# An antibody Fv against a heavy-metal-associated domain

The starting design was an antibody Fv set against a heavy-metal-associated domain-containing protein from Marinilactibacillus.

Target sequence: MKQQLTIKGMKCEGCVNNVQQNLASISTVEKVSVDLDNQTADVDSLTGITEEEAQEALAATAYQVTAIQ

Starting Fv: VH: QVQLVQSGAEVKKPGASVKVSCRASGYTISERGISWVRQAPGQGLEWMGWISHALGEIDYSQKLQGRVTMTTDTSTNTVYMELRTLQSDDTAVYYCARTLIIKNGDKLLLHMRVWGQGTTVTVSS VL: DVVMTQSPLSLPVTLGQPASISCRSSQSLLSSNGVNQLNWFQQGPGQSPRRLIYKVSERASGVPDRFSGSGSGTDFTLKISRVEAEDVGVYYCMQNLQTPLTFGGGTKVEIK

The two are predicted to dock like this:
Amino acid sequence: MKQQLTIKGMKCEGCVNNVQQNLASISTVEKVSVDLDNQTADVDSLTGITEEEAQEALAATAYQVTAIQ
Amino acid sequence: QVQLVQSGAEVKKPGASVKVSCRASGYTISERGISWVRQAPGQGLEWMGWISHALGEIDYSQKLQGRVTMTTDTSTNTVYMELRTLQSDDTAVYYCARTLIIKNGDKLLLHMRVWGQGTTVTVSS
Amino acid sequence: DVVMTQSPLSLPVTLGQPASISCRSSQSLLSSNGVNQLNWFQQGPGQSPRRLIYKVSERASGVPDRFSGSGSGTDFTLKISRVEAEDVGVYYCMQNLQTPLTFGGGTKVEIK
């Protein structure tokens, strides 16, 4: 299942790696691709994720999930 | 909307078994784990264990090891917790809780998010 | 097992006044990803527990901003800035760093 998250607050390559690792830590997520310029993350998962679950997986960060489609 | 609806109250005699059901709606039980927590009258919360169908993982609290079995039925979207050899101190409200699983190295972090309404189990002679 | 100790056990509060609940763990709750794995749950009279706070300070969906959490390592605090009648109940801290998941003994908040 493929979803795109909009994530406010990503400003650098370190942010990209952090977001990618944290979203991939959700047990049903298979692939994460982060686009720094567009402030998005593309998530491929077995069962889909919710906005709240994505926010919970982002470790103690300033990142805010503002949309999921 | 995610909801967990548990089976009704039960009265049991010492030595019997009880099997509490937890039916999920708004998601499929293969997607997320289920934890079980109980609360004796006037007491705090005690974690009993957890099951994940997707991960093939089951873990029971040491206190209950050998007396508890957790199972899934994906055809009815239901998780079961069976507690055997009941004694009076097993009298409690039993809760199921939908659990998001986060990988952290070799460990699994369990995030209990949505709770069922509880099932009162009374063990008396 | 991680032992969770709450204080006070009972907290009578005047409506509109602040409340503060302490939670201490027998070991650090800091996980390898740099996040303290500490949660707060609320249980109203006759109700199921509901999650208020996760990761020490993050409010769960729908939780009013009068609830705030703080702390690190082994010492954690839940604060209610202005207690309302609906806040009556028992509050539990809980660690999810490792199994078994363990709860504090609870703090009963009452209106006096």

All structures and binding outcomes described here were computed, not measured. Numbering runs sequentially along each chain; H: and L: mark the antibody's heavy and light chains, and target residues have no prefix.

CDR-H3 lay along target residues S25–S27, pairing backbone with backbone through H:I101 and H:K103. On a neighbouring helix, E53 formed salt bridges with H:R32 and H:R98, and E56 with H:R113 and L:R51. CDR-H1 reached the loop at T47.

## The heavy-chain loops at S27 and T47

The variant H:L55→Y was predicted to bind far worse than the starting design. The CDR-H2 leucine had rested against S27, and with tyrosine no reliable complex emerged. The larger ring may have been hard to accommodate there.

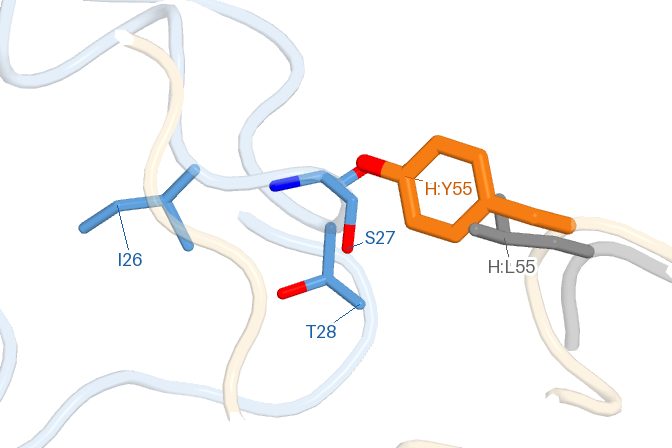
H:L55→Y overlaid on the earlier pose near I26, S27 and T28, with the old side chain gray, the new one orange and target residues blue. Each close-up shows one of several predicted models, with close polar atoms joined by dashes; a bond that most other predictions lack is treated as absent in the text.

H:E31→Y + L:Y54→K also ranked far worse. The glutamate had touched T47, and the light-chain framework tyrosine had leaned on E56. Lysine might seem a natural partner for E56, but the variant had no dependable pose, and either mutation could have been responsible.

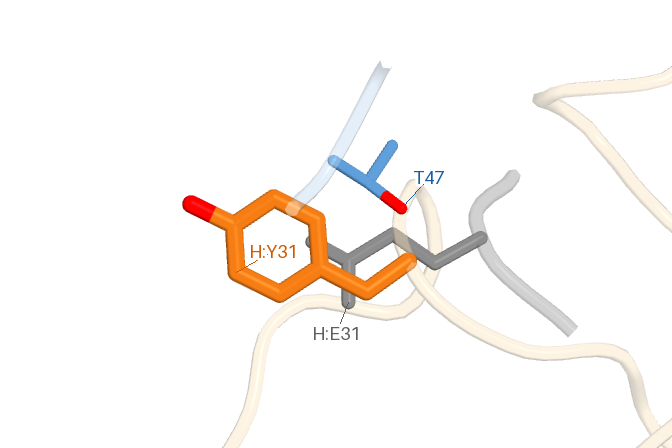
H:E31→Y beside target T47.

With H:E31→D + H:I101→V, predicted affinity increased. Both residues kept their contacts and gained a backbone hydrogen bond, H:D31 to T47 and H:V101 to S27. Each side chain was one carbon smaller, which perhaps let the main chain settle closer. Their separate contributions were unknown, and both were carried forward in the best design so far.

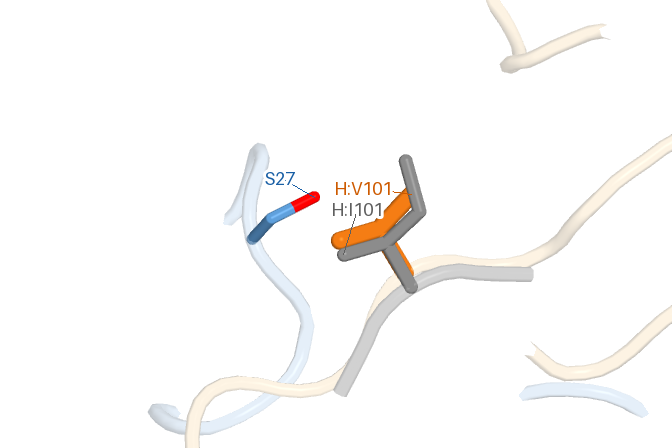
H:I101→V beside target S27.

## CDR-H3 and the adjoining light chain

H:L100→Y + H:K103→W was expected to be a much weaker binder than the best design so far. The leucine had lain against E53 and E56, while the lysine had contacted S25 and S27. No credible pose was found, possibly because aromatic bulk disturbed the loop's backbone pairing.

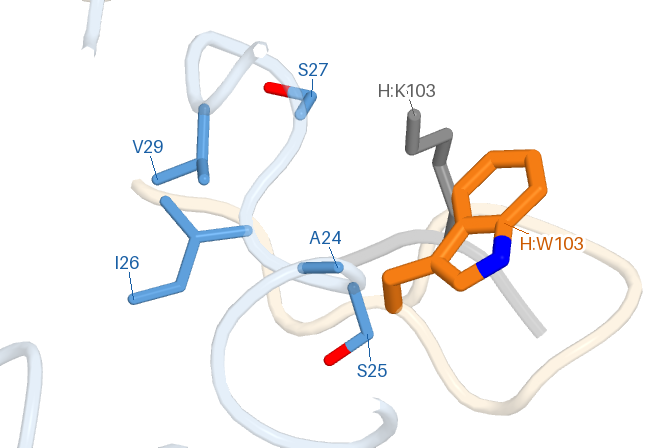
H:K103→W near A24–S27 and V29, overlaid on the earlier pose.

Predicted affinity fell steeply for H:L55→P + H:K103→R, and the model could not place the antibody with confidence. Both original residues had touched S27. Arginine preserved the positive charge, whereas proline restricts the backbone and may have reshaped CDR-H2, although neither was tested alone.

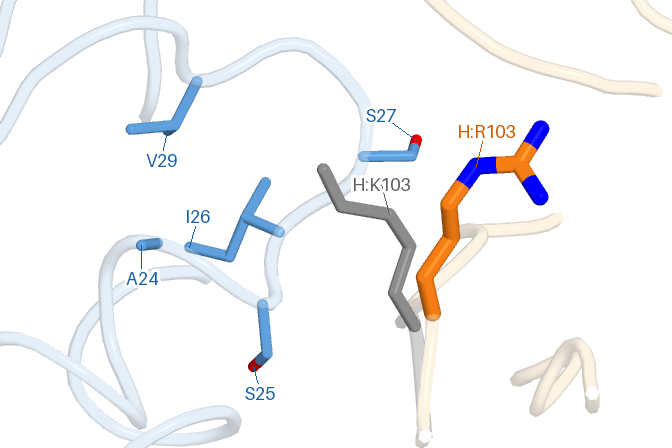
H:K103→R superimposed on the earlier pose, with A24–S27 and V29.

L:E58→N ranked about level with the best design so far and was not kept. Asparagine touched A59 just as glutamate had, suggesting that this CDR-L2 contact did not need a negative charge.

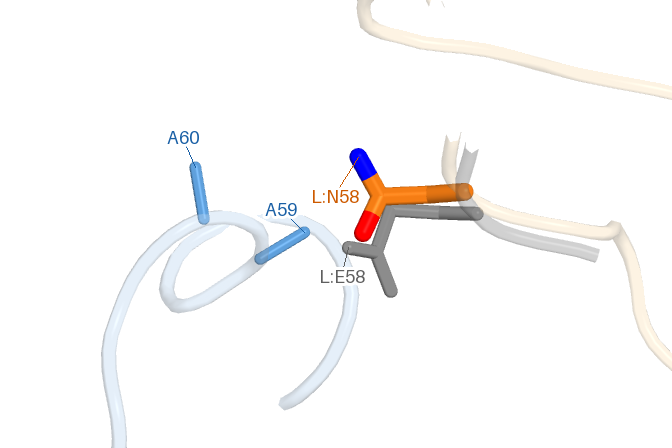
L:E58→N beside target A59 and A60.

The pair H:L100→V + H:R113→L was predicted to bind much worse and gave no trustworthy pose. Leucine could not reproduce the arginine's salt bridge with E56, and valine had less reach toward E53 and E56. Either loss might have loosened the hold on the helix.

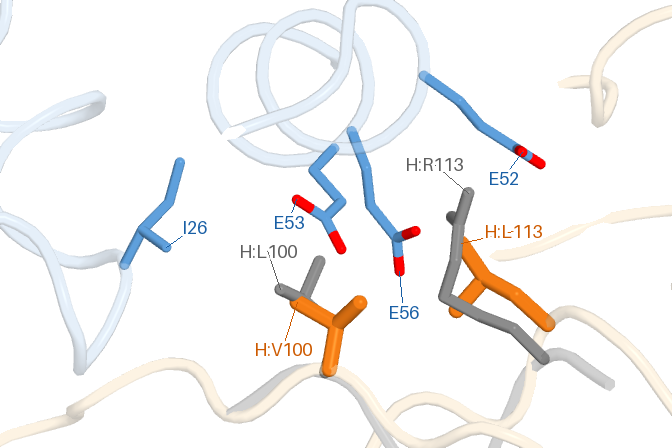
H:R113→L and H:L100→V with target I26, E52, E53 and E56.

H:R113→H + L:Y54→V likewise ranked far worse, with the binding mode left uncertain. Histidine is shorter than arginine and mostly neutral, making it a poor substitute in the E56 salt bridge. Valine, meanwhile, lacked the broad ring that by then covered both E56 and A59.

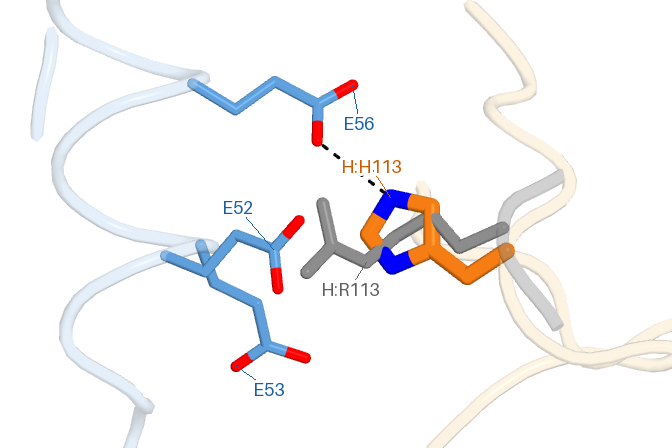
H:R113→H near target E52, E53 and E56.

The single mutation H:I102→L was predicted to bind better. Isoleucine had contacted S25 and I26; leucine kept I26 and exchanged S25 for A57. Moving the branch point one carbon outward apparently let it span a nonpolar patch between the target's loop and helix. This variant became the best design so far.

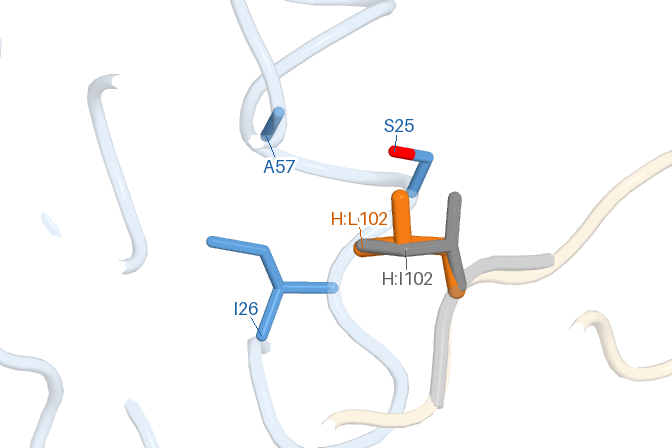
H:I102→L among target S25, I26 and A57.

## The flanks at T47 and A59

For H:D31→Y + H:L55→F, predicted affinity decreased sharply. H:Y31 touched L46 as well as T47 but lost the backbone hydrogen bond to T47, while H:F55 still met S27. The missing bond may have mattered, though these modest contact changes did not fully explain so large a decline.

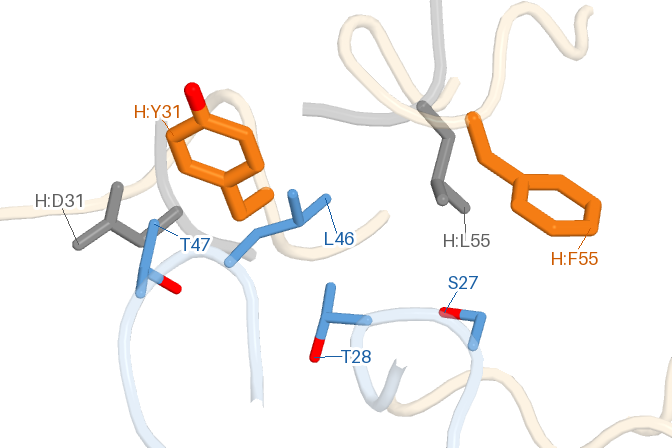
H:D31→Y and H:L55→F with target S27, T28, L46 and T47.

L:Y54→E + L:K55→P was expected to be a far weaker binder, and no convincing complex was obtained. Glutamate put a negative charge where tyrosine had lain against E56, inviting repulsion. Proline removed the lysine side chain that had hydrogen-bonded to the E56 backbone.

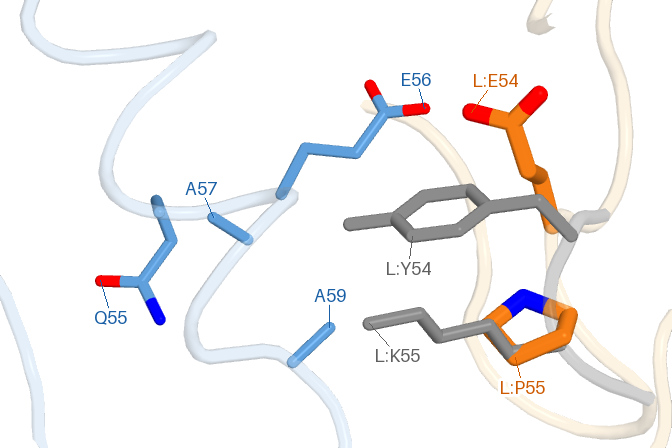
L:Y54→E and L:K55→P overlaid on the earlier pose, with Q55, E56, A57 and A59.

L:E58→N, now tested alongside H:L102, again left predicted affinity essentially unchanged. Asparagine retained the A59 contact but lost a hydrogen bond that glutamate made to the A60 backbone in this design. New contacts may have compensated, as L:V35 touched A60 and L:K55 bonded to the A57 backbone. The glutamate stayed.

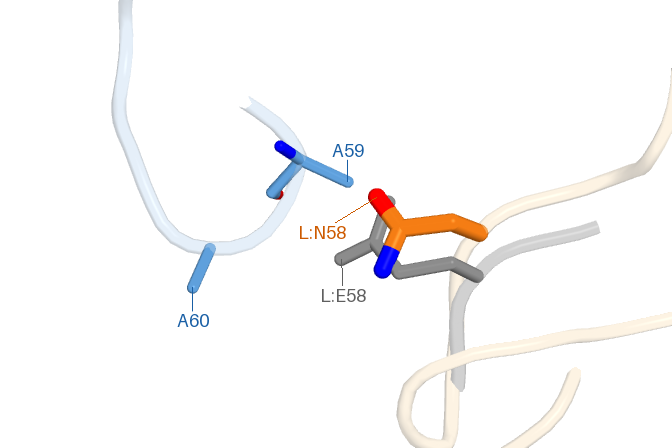
L:E58→N next to target A59 and A60.

H:G33→A + H:A54→V ranked better, and both mutations passed into the best design so far. Alanine at H:54 had only grazed T28 and T47, whereas valine's two methyl groups settled against T28, L46 and T47. Filling that space was the likelier explanation, but an indirect effect of H:A33 remained possible, even though neither residue at H:33 made steady target contact.

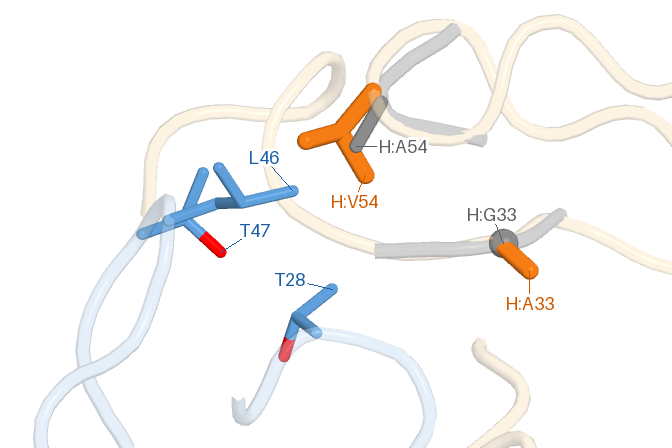
H:A54→V and H:G33→A with target T28, L46 and T47.

## The I26 patch and the acidic helix

The variant H:L102→N + H:K103→T was predicted to bind far worse and had no well-defined pose. Asparagine brought a polar amide to the nonpolar site between I26 and A57. Threonine could in principle keep the backbone bond to S25, but it lacked lysine's long chain for lying against S25 and S27.

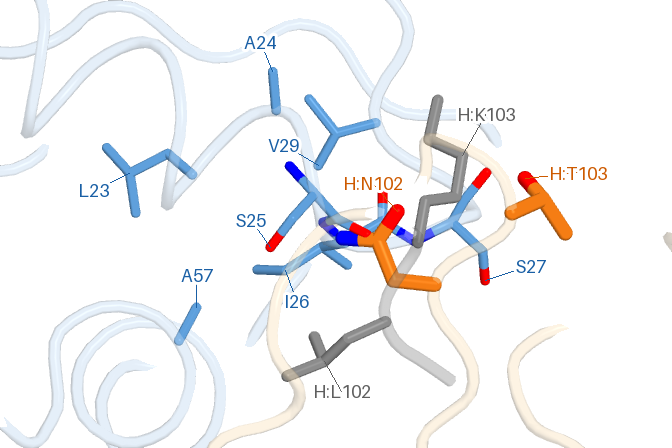
H:L102→N and H:K103→T on the earlier pose, near L23–S27, V29 and A57.

A large drop in predicted affinity followed H:R32→L + H:H111→R. H:R32 had hydrogen-bonded to T47 and the G48 backbone and formed a salt bridge with E53; leucine made no lasting contact. The H:D31 bond to T47 disappeared too, as did the contacts of H:V54 with T28 and H:L102 with A57. H:R111 gained a salt bridge with E56, and smaller contacts appeared at V29 and A60, but these apparently could not offset the losses.

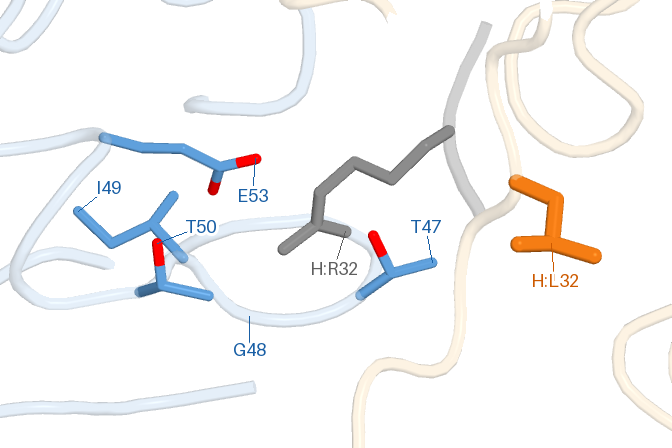
H:R32→L with target T47–T50 and E53.

H:L55→G + L:Y54→R ranked much worse. Glycine gave up the S27 contact, and nearby H:V54 lost T47. The new arginine formed a salt bridge with E56 but did not cover A59 as tyrosine had, and L:K55 lost its bond to the E56 backbone. Although H:R113 also picked up E52, the gains seemed a poor trade for the fit on both flanks.

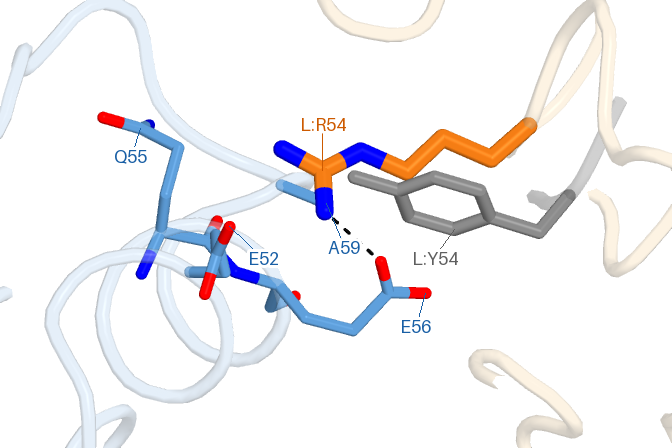
L:Y54→R near target E52, Q55, E56 and A59.

On its own, H:H111→K was expected to be a weaker binder. Lysine replaced histidine's hydrogen bond to E56 with a salt bridge, but H:L102 lost contact with A57, as it had in the variant containing H:R111. With E56 already paired to arginines, another charge may have added little while disturbing the seating of CDR-H3.

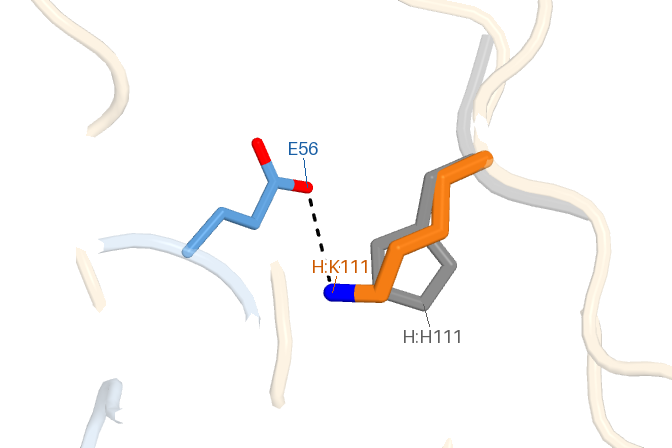
H:H111→K beside target E56.

Predicted affinity decreased greatly with H:R98→K + H:L100→P, which yielded no reliable pose. Lysine kept the charge of the arginine that had paired with E53, but not its reach or forked hydrogen-bonding group. Proline replaced the leucine lying against E53 and E56 and may also have bent CDR-H3.

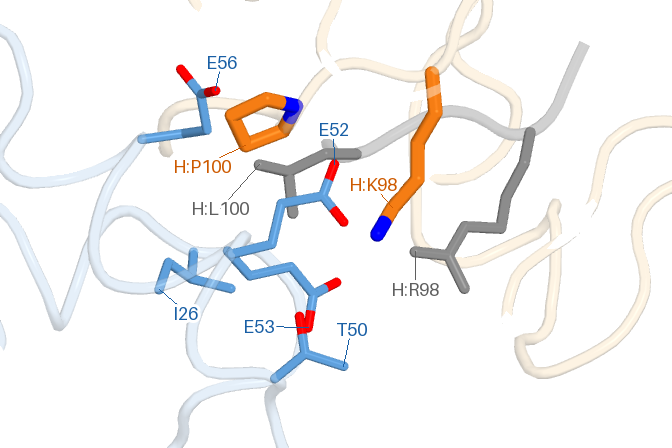
H:R98→K and H:L100→P with target I26, T50, E52, E53 and E56.

## The interface as a whole

The best design overall carried H:E31→D + H:G33→A + H:A54→V + H:I101→V + H:I102→L, with the light chain unchanged. It was predicted to bind far better than the starting design, and its interface was modelled with confidence.

Final Fv: VH: QVQLVQSGAEVKKPGASVKVSCRASGYTISDRAISWVRQAPGQGLEWMGWISHVLGEIDYSQKLQGRVTMTTDTSTNTVYMELRTLQSDDTAVYYCARTLVLKNGDKLLLHMRVWGQGTTVTVSS VL: DVVMTQSPLSLPVTLGQPASISCRSSQSLLSSNGVNQLNWFQQGPGQSPRRLIYKVSERASGVPDRFSGSGSGTDFTLKISRVEAEDVGVYYCMQNLQTPLTFGGGTKVEIK

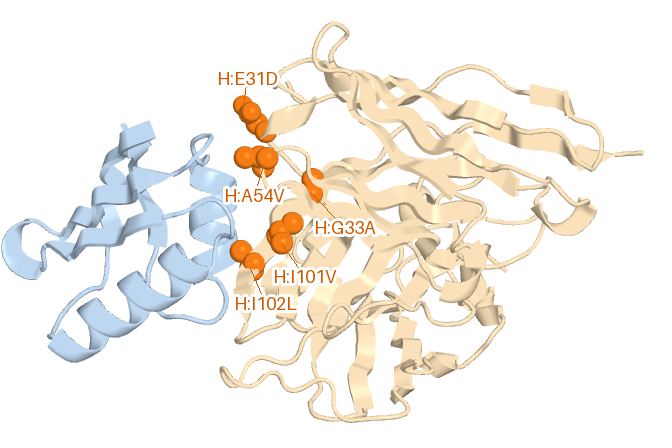
The final complex, with the target pale blue, the binder pale orange and side chains that differ from the start as orange spheres.

The predictions favored a binder that paired its CDR-H3 backbone with S25 and S27 through H:K103 and H:V101, and fitted aliphatic side chains to nearby surfaces: leucine at H:102 between I26 and A57, valine at H:54 against T28, L46 and T47, and leucines at H:55 and H:100. The short aspartate at H:31 suited the T47 loop.

At the acidic helix, the favored arrangement kept arginines at H:32 and H:98 for E53 and at H:113 and L:51 for E56, supported by H:H111, the ring of L:Y54 and the backbone-binding L:K55. L:58 accepted either glutamate or asparagine.

The changes to avoid, on these predictions, were aromatic bulk at H:31, H:55, H:100 or H:103, prolines in the contact loops, a polar residue at H:102, and replacement of the salt-bridging arginines. Most of that evidence came from paired mutations, so individual blame remained uncertain. Extra positive charge at E56 was also disfavored: every variant that added a salt bridge there lost packing elsewhere and ranked worse.